Client: The target is a zinc-ribbon 15 domain-containing protein from Fusobacteriaceae.

Target sequence: MFFIGVFGVNNRSKVKKEVDFKCTGCMNTRGEVIENYSSFEIFFIPVYKFKRKYFLRCKKCESLYWLKDENIDEILKSERVSYDDIKEVIYQREVCPKCGREIREKYEYCPNCGHKL

Starting nanobody, numbered sequentially: QVQLQESGGGLVQAGGSLRLSCAASGRTDSIYSMGWFRQAPGKEREFVAAVWFILERAYYADSVKGRFTISRDNAKNTVFLQMNSLKPEDTAVYYCAGSTDLRFSRRPEDYVYWGKGTQVTVSS

Predicted starting complex, target first:
Amino acid sequence: MFFIGVFGVNNRSKVKKEVDFKCTGCMNTRGEVIENYSSFEIFFIPVYKFKRKYFLRCKKCESLYWLKDENIDEILKSERVSYDDIKEVIYQREVCPKCGREIREKYEYCPNCGHKL
Amino acid sequence: QVQLQESGGGLVQAGGSLRLSCAASGRTDSIYSMGWFRQAPGKEREFVAAVWFILERAYYADSVKGRFTISRDNAKNTVFLQMNSLKPEDTAVYYCAGSTDLRFSRRPEDYVYWGKGTQVTVSS
């Protein structure tokens, strides 16, 4: 029997809500709560979402923080994240200490000013 | 439990283009980064390009920026590498790779799933 439907389990993300958060990397005060989840899909239509994880992305430097699952309902209600809500820091923006340029890759020397990193 | 299959390699003249595909199958929802590494004979495997799924963001090695484009087909767990303006130094075996780490990485040792590789040869 040939099924015309297309089944898939995909890793997907979406911005859930914008919140107040003081970023440790750049001191910006706004972040986005990102919901990451597994999605079972038929014909590319989400039928069932599972394995939800919640992250906070800084709106300026895009540093990424893993949020505690048990705190998510309160975070979404209050629209505020404190450091106690953070389970783990996943990514923080790195900058050259001499010129301030963002370092996106592991370089031995800053590509903008030549400072040893 | 995840299998990666590359396609689209071959022989092309310098200045030409190729498009590589990598299809993922199995428990692919555990992959948070997926992309391409390459290895020329006698050289170490090097990062080319990858997508980090949490931020839905593409990353490129400096040597390929502006010439290569990585994209993801959300519906089919497939990534593509469009390679334009190819040079003889792009000649290598290209490997699709997947990482289960939430953190993005350019290091081959942080990728746990690997395809068998596809040969890309750029003649002068």

Consultant: All structures and binding effects here are inferred by computation, not observed.

Client: In the binder, CDR2's Trp52 rests against target Leu64, Ile90 and Tyr91, while CDR3's Arg106 grazes target Arg104. Do Trp52Tyr and Arg106Glu weaken or strengthen binding?

Consultant: They strengthen predicted binding, making this the best design so far. Tyr52 keeps only Leu64, while Glu106 forms a salt bridge with Arg104, though near target Glu105. Either mutation could be responsible.

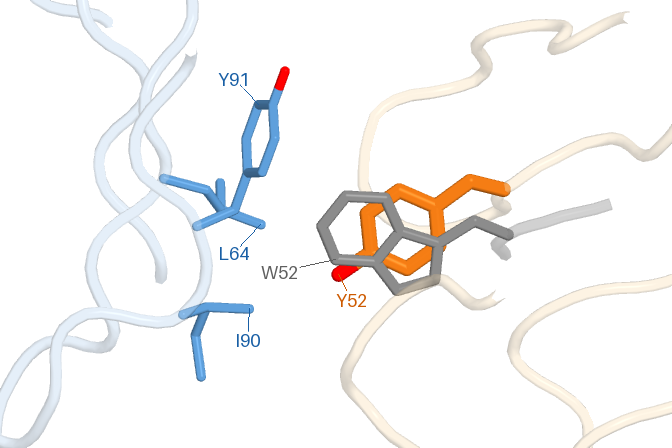
Trp52Tyr beside target Leu64, Ile90 and Tyr91, with the old side chain gray, the new orange and target residues blue. Here and below, any dashes link polar atoms that lie close in one sampled model; a bond that most other predictions lack is treated as absent in the text.

Client: Tyr52 touches target Leu64, and CDR3's Leu102 touches target Trp66. Will a Tyr52Lys, Leu102Ala mutant bind worse?

Consultant: Yes, far worse, by prediction, with no reliable placement. Adding charge and removing bulk at hydrophobic contacts could both hurt.

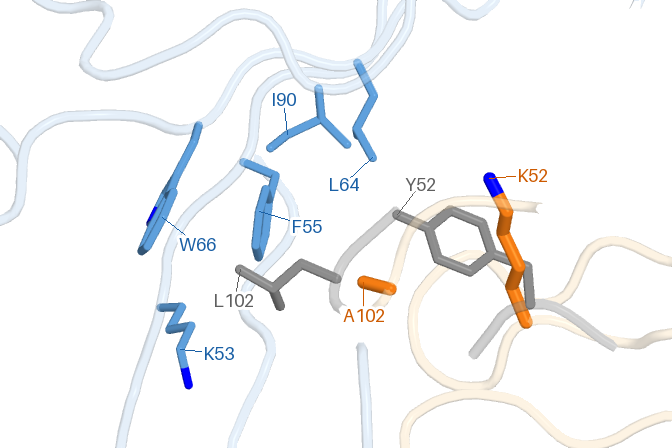
Tyr52Lys and Leu102Ala overlaid on the earlier pose, near target Leu64 and Trp66.

Client: CDR1's Ile31 and CDR2's Phe53 both contact target Asn11. Where does Ile31Val with Phe53Leu stand against the best design so far?

Consultant: Level in predicted binding, so neither is kept. Their backbone hydrogen bonds, to target Asn11 and Ser13 respectively, survive, and Leu53 still meets Asn11, probably explaining the tolerance.

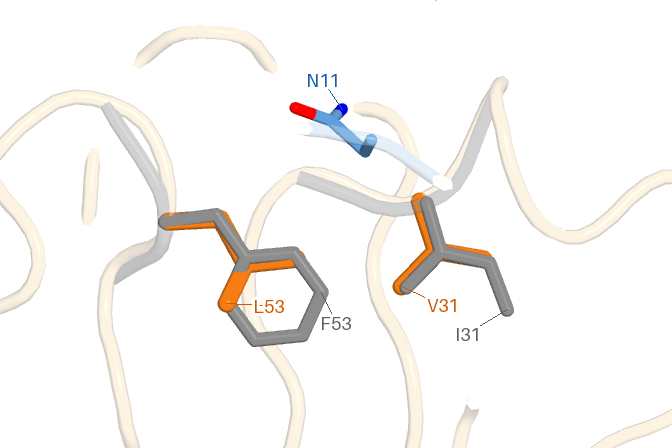
Ile31Val and Phe53Leu beside target Asn11.

Client: Suppose Glu106Arg reverses the charge paired with target Arg104. Which way would binding move?

Consultant: Probably nowhere; the prediction stays flat and Glu106 remains. Arg106 finds no lasting partner, so the bridge seems dispensable, pointing to Tyr52 for the earlier gain. The contacts don't explain tyrosine's advantage.

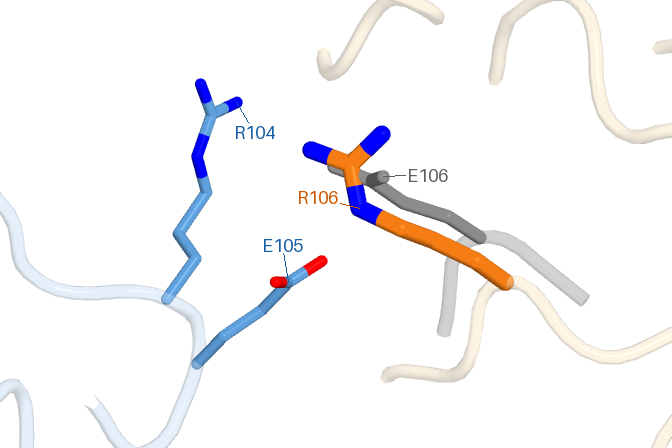
Glu106Arg beside target Arg104 and Glu105.

Client: Binder Arg57, in CDR2, pairs with target Glu62 and Glu102 near target Arg93; Leu102 touches target Trp66. Do Arg57Lys and Leu102Ile weaken or strengthen binding?

Consultant: They strengthen it in the model, and both carry forward. Lys57 keeps only the Glu62 bridge and escapes Arg93, while Ile102 reaches target Phe55 as well as Trp66. Less repulsion or better packing could explain it.

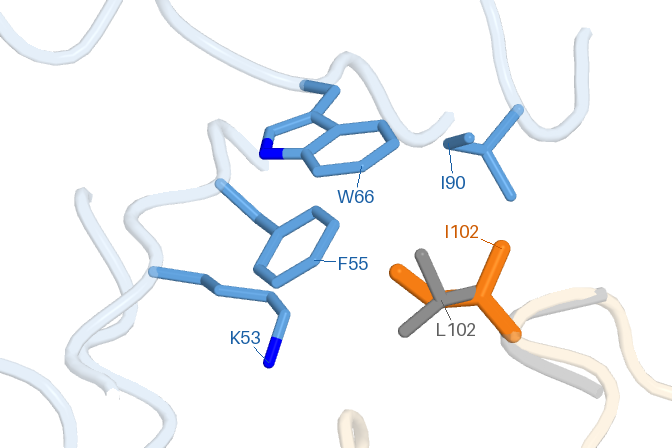
Leu102Ile beside target Phe55 and Trp66.

Client: CDR1's Asp29 nestles against target Val9 and Asn10, hydrogen-bonds to Asn11 and Ser38, and pairs with Lys51. CDR2's Tyr59 brushes target Arg104. Is Asp29Ser with Tyr59Phe going to bind worse?

Consultant: Yes, it's predicted to. Ser29 retains only Val9, and Phe59 skims target Tyr91. Losing aspartate's polar network is the likelier cause, though it isn't isolated.

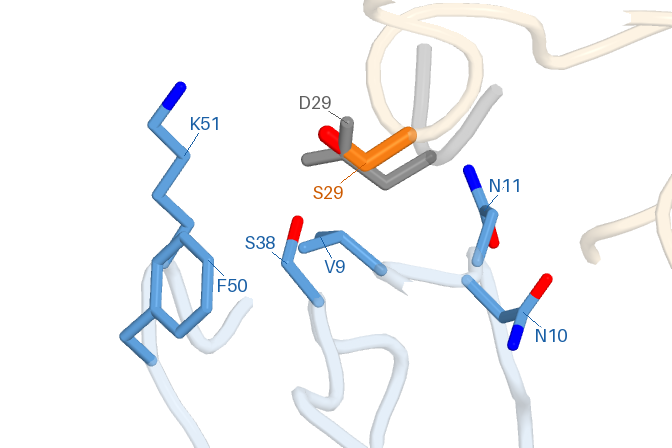
Asp29Ser near target Val9, Ser38 and Lys51.

Client: CDR3's Arg103 pairs with target Glu88, hydrogen-bonds to the Val89 and Ile90 backbone, and leans on Ile90. Where does Arg103Phe stand?

Consultant: Behind the best design so far in predicted binding. Only the Ile90 packing remains; a bulky nonpolar ring may suit this partly polar site poorly.

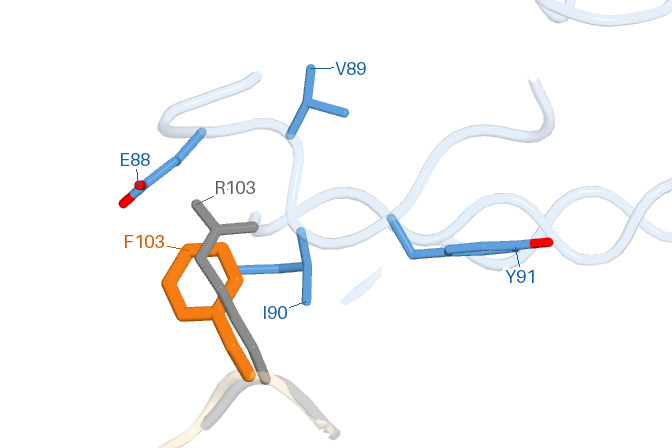
Arg103Phe beside target Glu88, Val89 and Ile90.

Client: Asp29 has that network, and CDR2's Ile54 lies against target Phe55 and Leu64. With Asp29Glu and Ile54Phe, which way would binding move?

Consultant: Sharply downward, most likely; the model finds no convincing arrangement. Both side chains grow, so either might overcrowd its site.

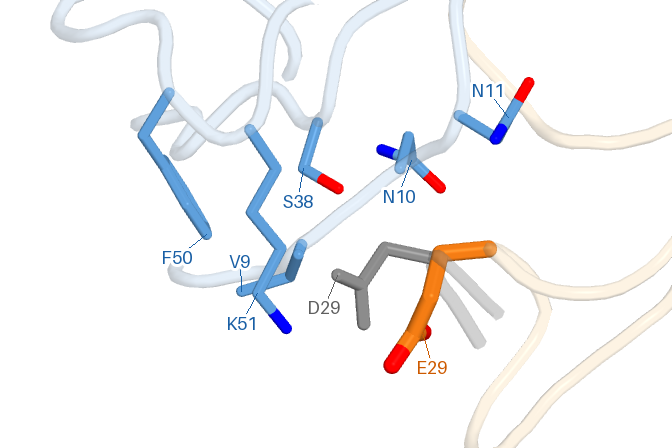
Asp29Glu near target Asn11, Ser38 and Lys51.

Client: Ile31's backbone bonds to target Asn11, and Ile102 touches target Phe55 and Trp66. Do Ile31Trp and Ile102Phe weaken or strengthen binding?

Consultant: They greatly weaken predicted binding. Trp31 keeps its bond, but Phe102 loses Phe55, and binder Thr28 releases target Val9. Either large ring might disturb the fit.

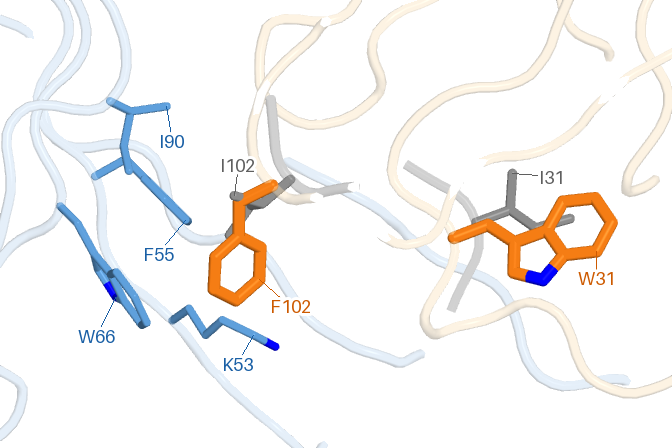
Ile31Trp and Ile102Phe, with target Phe55 and Trp66.

Client: CDR2's Glu56 grazes target Ser13, and Glu106 sits against target Glu105. Will Glu56Gln with Glu106Asn bind worse?

Consultant: No, about equally, by prediction, so neither is adopted. Gln56 hydrogen-bonds to Ser13's backbone and Asn106 has no regular contact. Both charges appear peripheral.

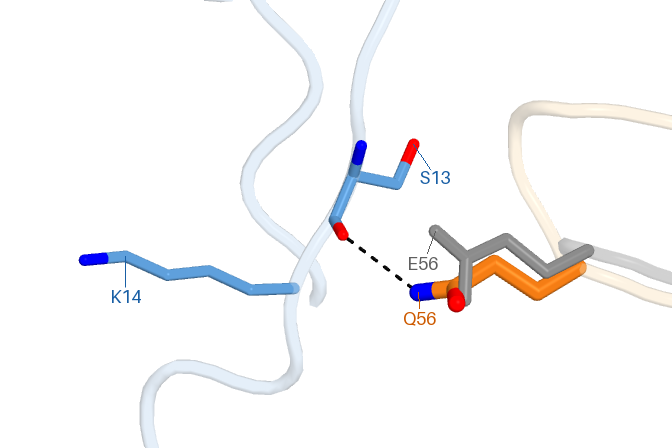
Glu56Gln beside target Ser13 and Lys14.

Client: Ile31 bonds to target Asn11, and Arg103 engages target Glu88, Val89 and Ile90. Where does Ile31Leu with Arg103Ser stand?

Consultant: Level in the predictions, and not retained. Leu31 keeps the backbone bond, while Ser103 just brushes Ile90. Unless Leu31 compensates, arginine's bonds are expendable, and Phe103's problem may be its bulk or hydrophobicity.

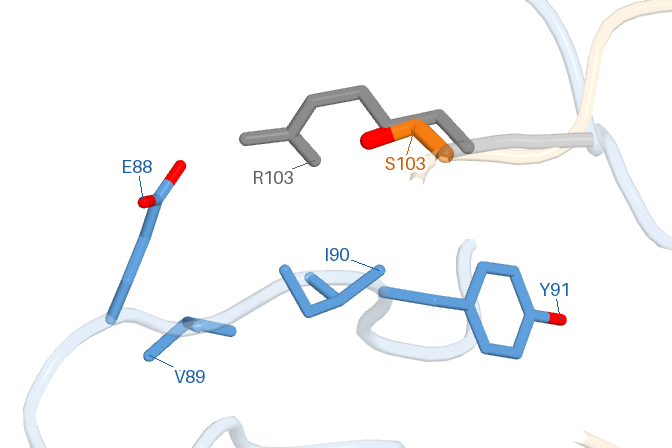
Arg103Ser near target Glu88 and Ile90.

Client: CDR2's Leu55 rests on target Arg57 and Leu64. Given Leu55Gln, which way would binding move?

Consultant: Upward, by prediction, giving a new best design so far. Gln55 keeps both contacts and bonds through its backbone to Arg57. Its amide also hydrogen-bonds to target Glu62's backbone, which leucine's side chain cannot do, plausibly explaining the gain.

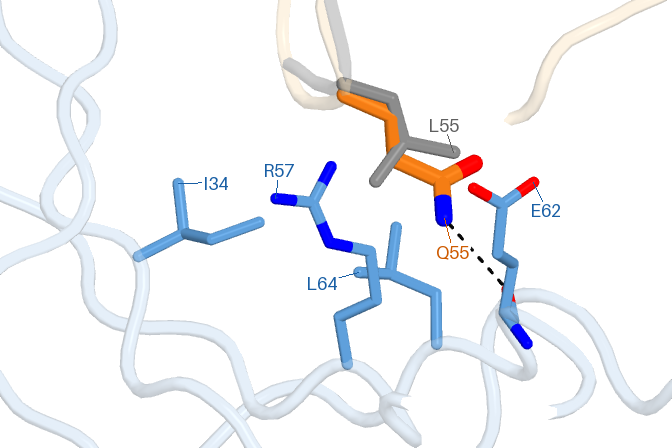
Leu55Gln beside target Arg57, Glu62 and Leu64.

Client: Asp29 still engages target Val9, Asn10, Asn11, Ser38 and Lys51. Does Asp29Arg weaken or strengthen binding?

Consultant: It weakens predicted binding severely, leaving no dependable pose. A long, positive side chain probably fits badly where a short acid pairs with lysine.

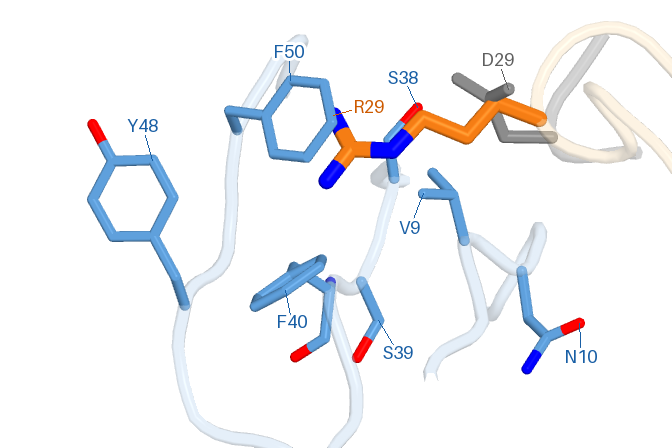
Asp29Arg overlaid on the earlier pose, near target Val9, Asn10 and Ser38.

Client: Ile54 touches target Asn36, Phe55 and Leu64, while Gln55 contacts target Arg57, Glu62 and Leu64. Will Ile54Leu with Gln55Ile bind worse?

Consultant: Yes, the model says worse. Leu54 keeps the same partners, but Ile55 loses the Glu62 bond. That loss is a plausible cause, although leucine's shape may contribute.

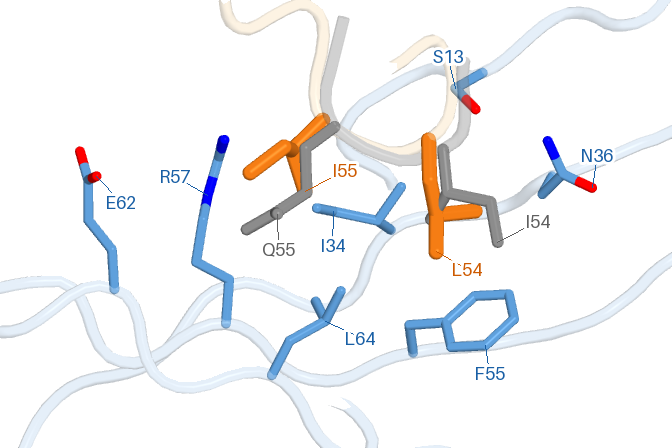
Ile54Leu and Gln55Ile near target Phe55, Glu62 and Leu64.

Client: Where does Gln55Gly stand, removing the side chain that meets target Arg57, Glu62 and Leu64?

Consultant: Behind, in predicted binding. Gly55 makes backbone bonds to target Ser13 and Arg57, but Ile54 loses its own to Ser13. That apparently cannot replace glutamine's packing and Glu62 bond.

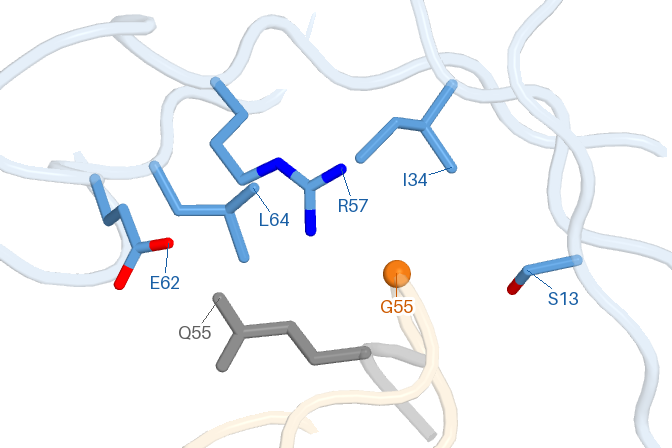
Gln55Gly near target Ser13, Arg57 and Glu62.

Client: Suppose Gln55Gly comes with Ile102Leu, where isoleucine touches target Phe55 and Trp66. Which way would binding move?

Consultant: Far downward in the model, further than with Gln55Gly alone. Gly55 bonds only to target Arg57, and Leu102 loses Phe55. The extra drop suggests isoleucine's branching fits that aromatic patch better.

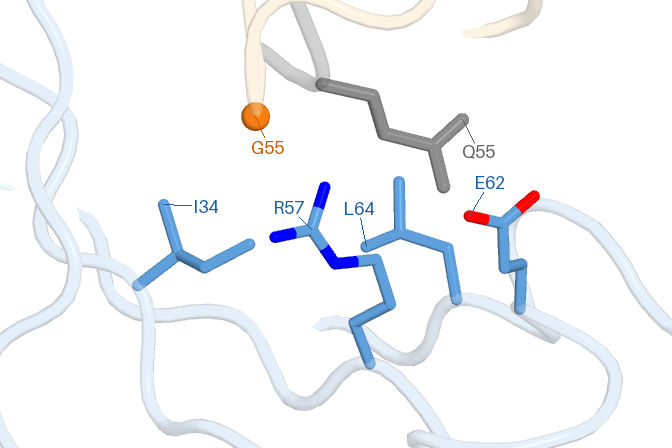
Gln55Gly near target Arg57, Glu62 and Leu64.

Client: Asp29 pairs with target Lys51 amid its other contacts, and Arg103 with target Glu88. Do Asp29Tyr and Arg103Asn weaken or strengthen binding?

Consultant: Predicted binding is much weaker, with no trustworthy placement. Since position 103 can take serine, the bulky, uncharged Tyr29 is the stronger suspect.

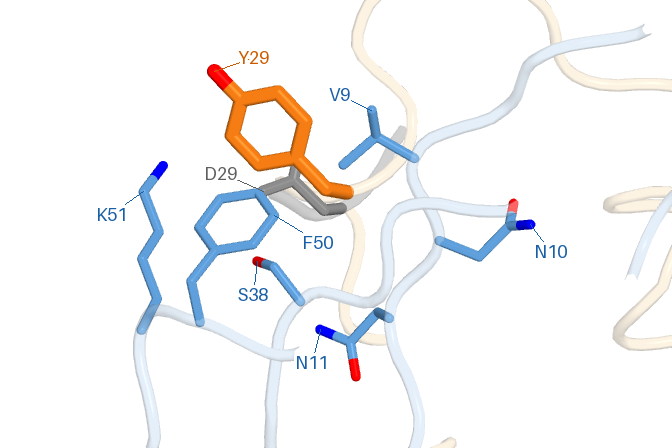
Asp29Tyr overlaid on the earlier pose, near target Ser38 and Lys51.

Client: CDR1's Tyr32 touches target Asn11 and hydrogen-bonds to Lys53. Ile54 adds a backbone bond with target Ser13 to its packing. Will Tyr32Val with Ile54Pro bind worse?

Consultant: Yes, far worse by prediction, and the pose is unresolved. Valine lacks tyrosine's reach and hydroxyl, while proline has no backbone NH and restricts the loop. Either could be responsible.

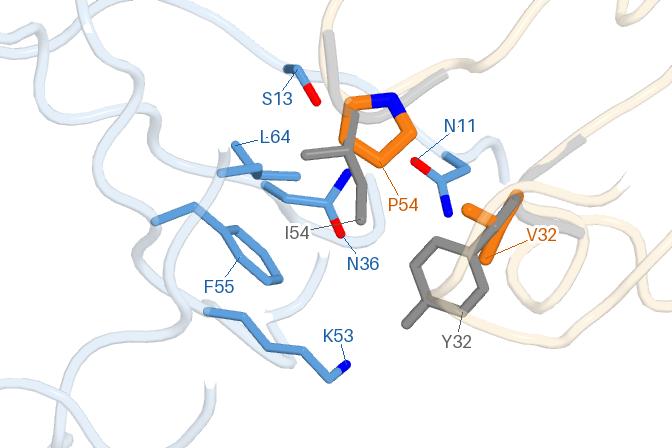
Tyr32Val and Ile54Pro overlaid on the earlier pose, near target Asn11, Ser13 and Lys53.

Client: Which design is best overall?

Consultant: The one carrying Trp52Tyr, Leu55Gln, Arg57Lys, Leu102Ile and Arg106Glu. It has a confidently modelled interface and is predicted to bind far better than the start.

Final sequence: QVQLQESGGGLVQAGGSLRLSCAASGRTDSIYSMGWFRQAPGKEREFVAAVYFIQEKAYYADSVKGRFTISRDNAKNTVFLQMNSLKPEDTAVYYCAGSTDIRFSERPEDYVYWGKGTQVTVSS

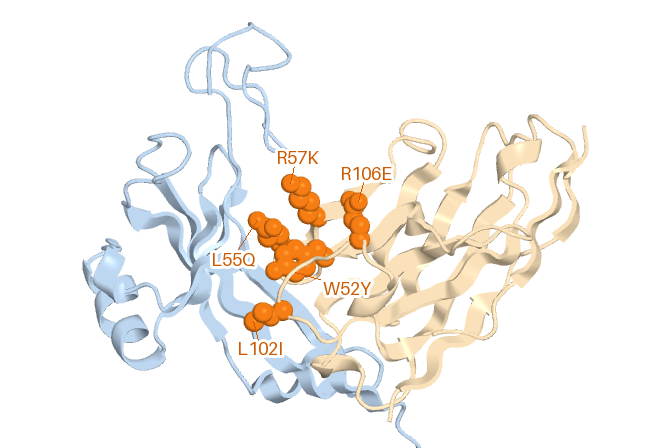
The final complex, target pale blue and binder pale orange, with changed side chains as orange spheres.

Client: What does this target want from a binder?

Consultant: The predictions favor a short acid, Asp29, against target Val9 to Asn11, Ser38 and Lys51; every mutant replacing it falls behind. Backbone bonds from binder positions 31, 53 and 54 hold the target's Asn11 and Ser13, with Tyr32 reaching Lys53.

The target's hydrophobic Phe55, Leu64 and Trp66 favor well-fitted side chains: Tyr52, Ile54 and Ile102. Beside them, Gln55 combines packing with a hydrogen bond to target Glu62, and Lys57 supplies a salt bridge there.

Binder positions 56 and 106 look permissive, and 31 and 53 accept modest hydrophobic swaps. The predictions argue against enlarging or reversing the charge of Asp29, losing Gln55's amide, or placing phenylalanine at 103. Large rings at 31, 54 and 102 also look risky, though each appears only alongside another mutation.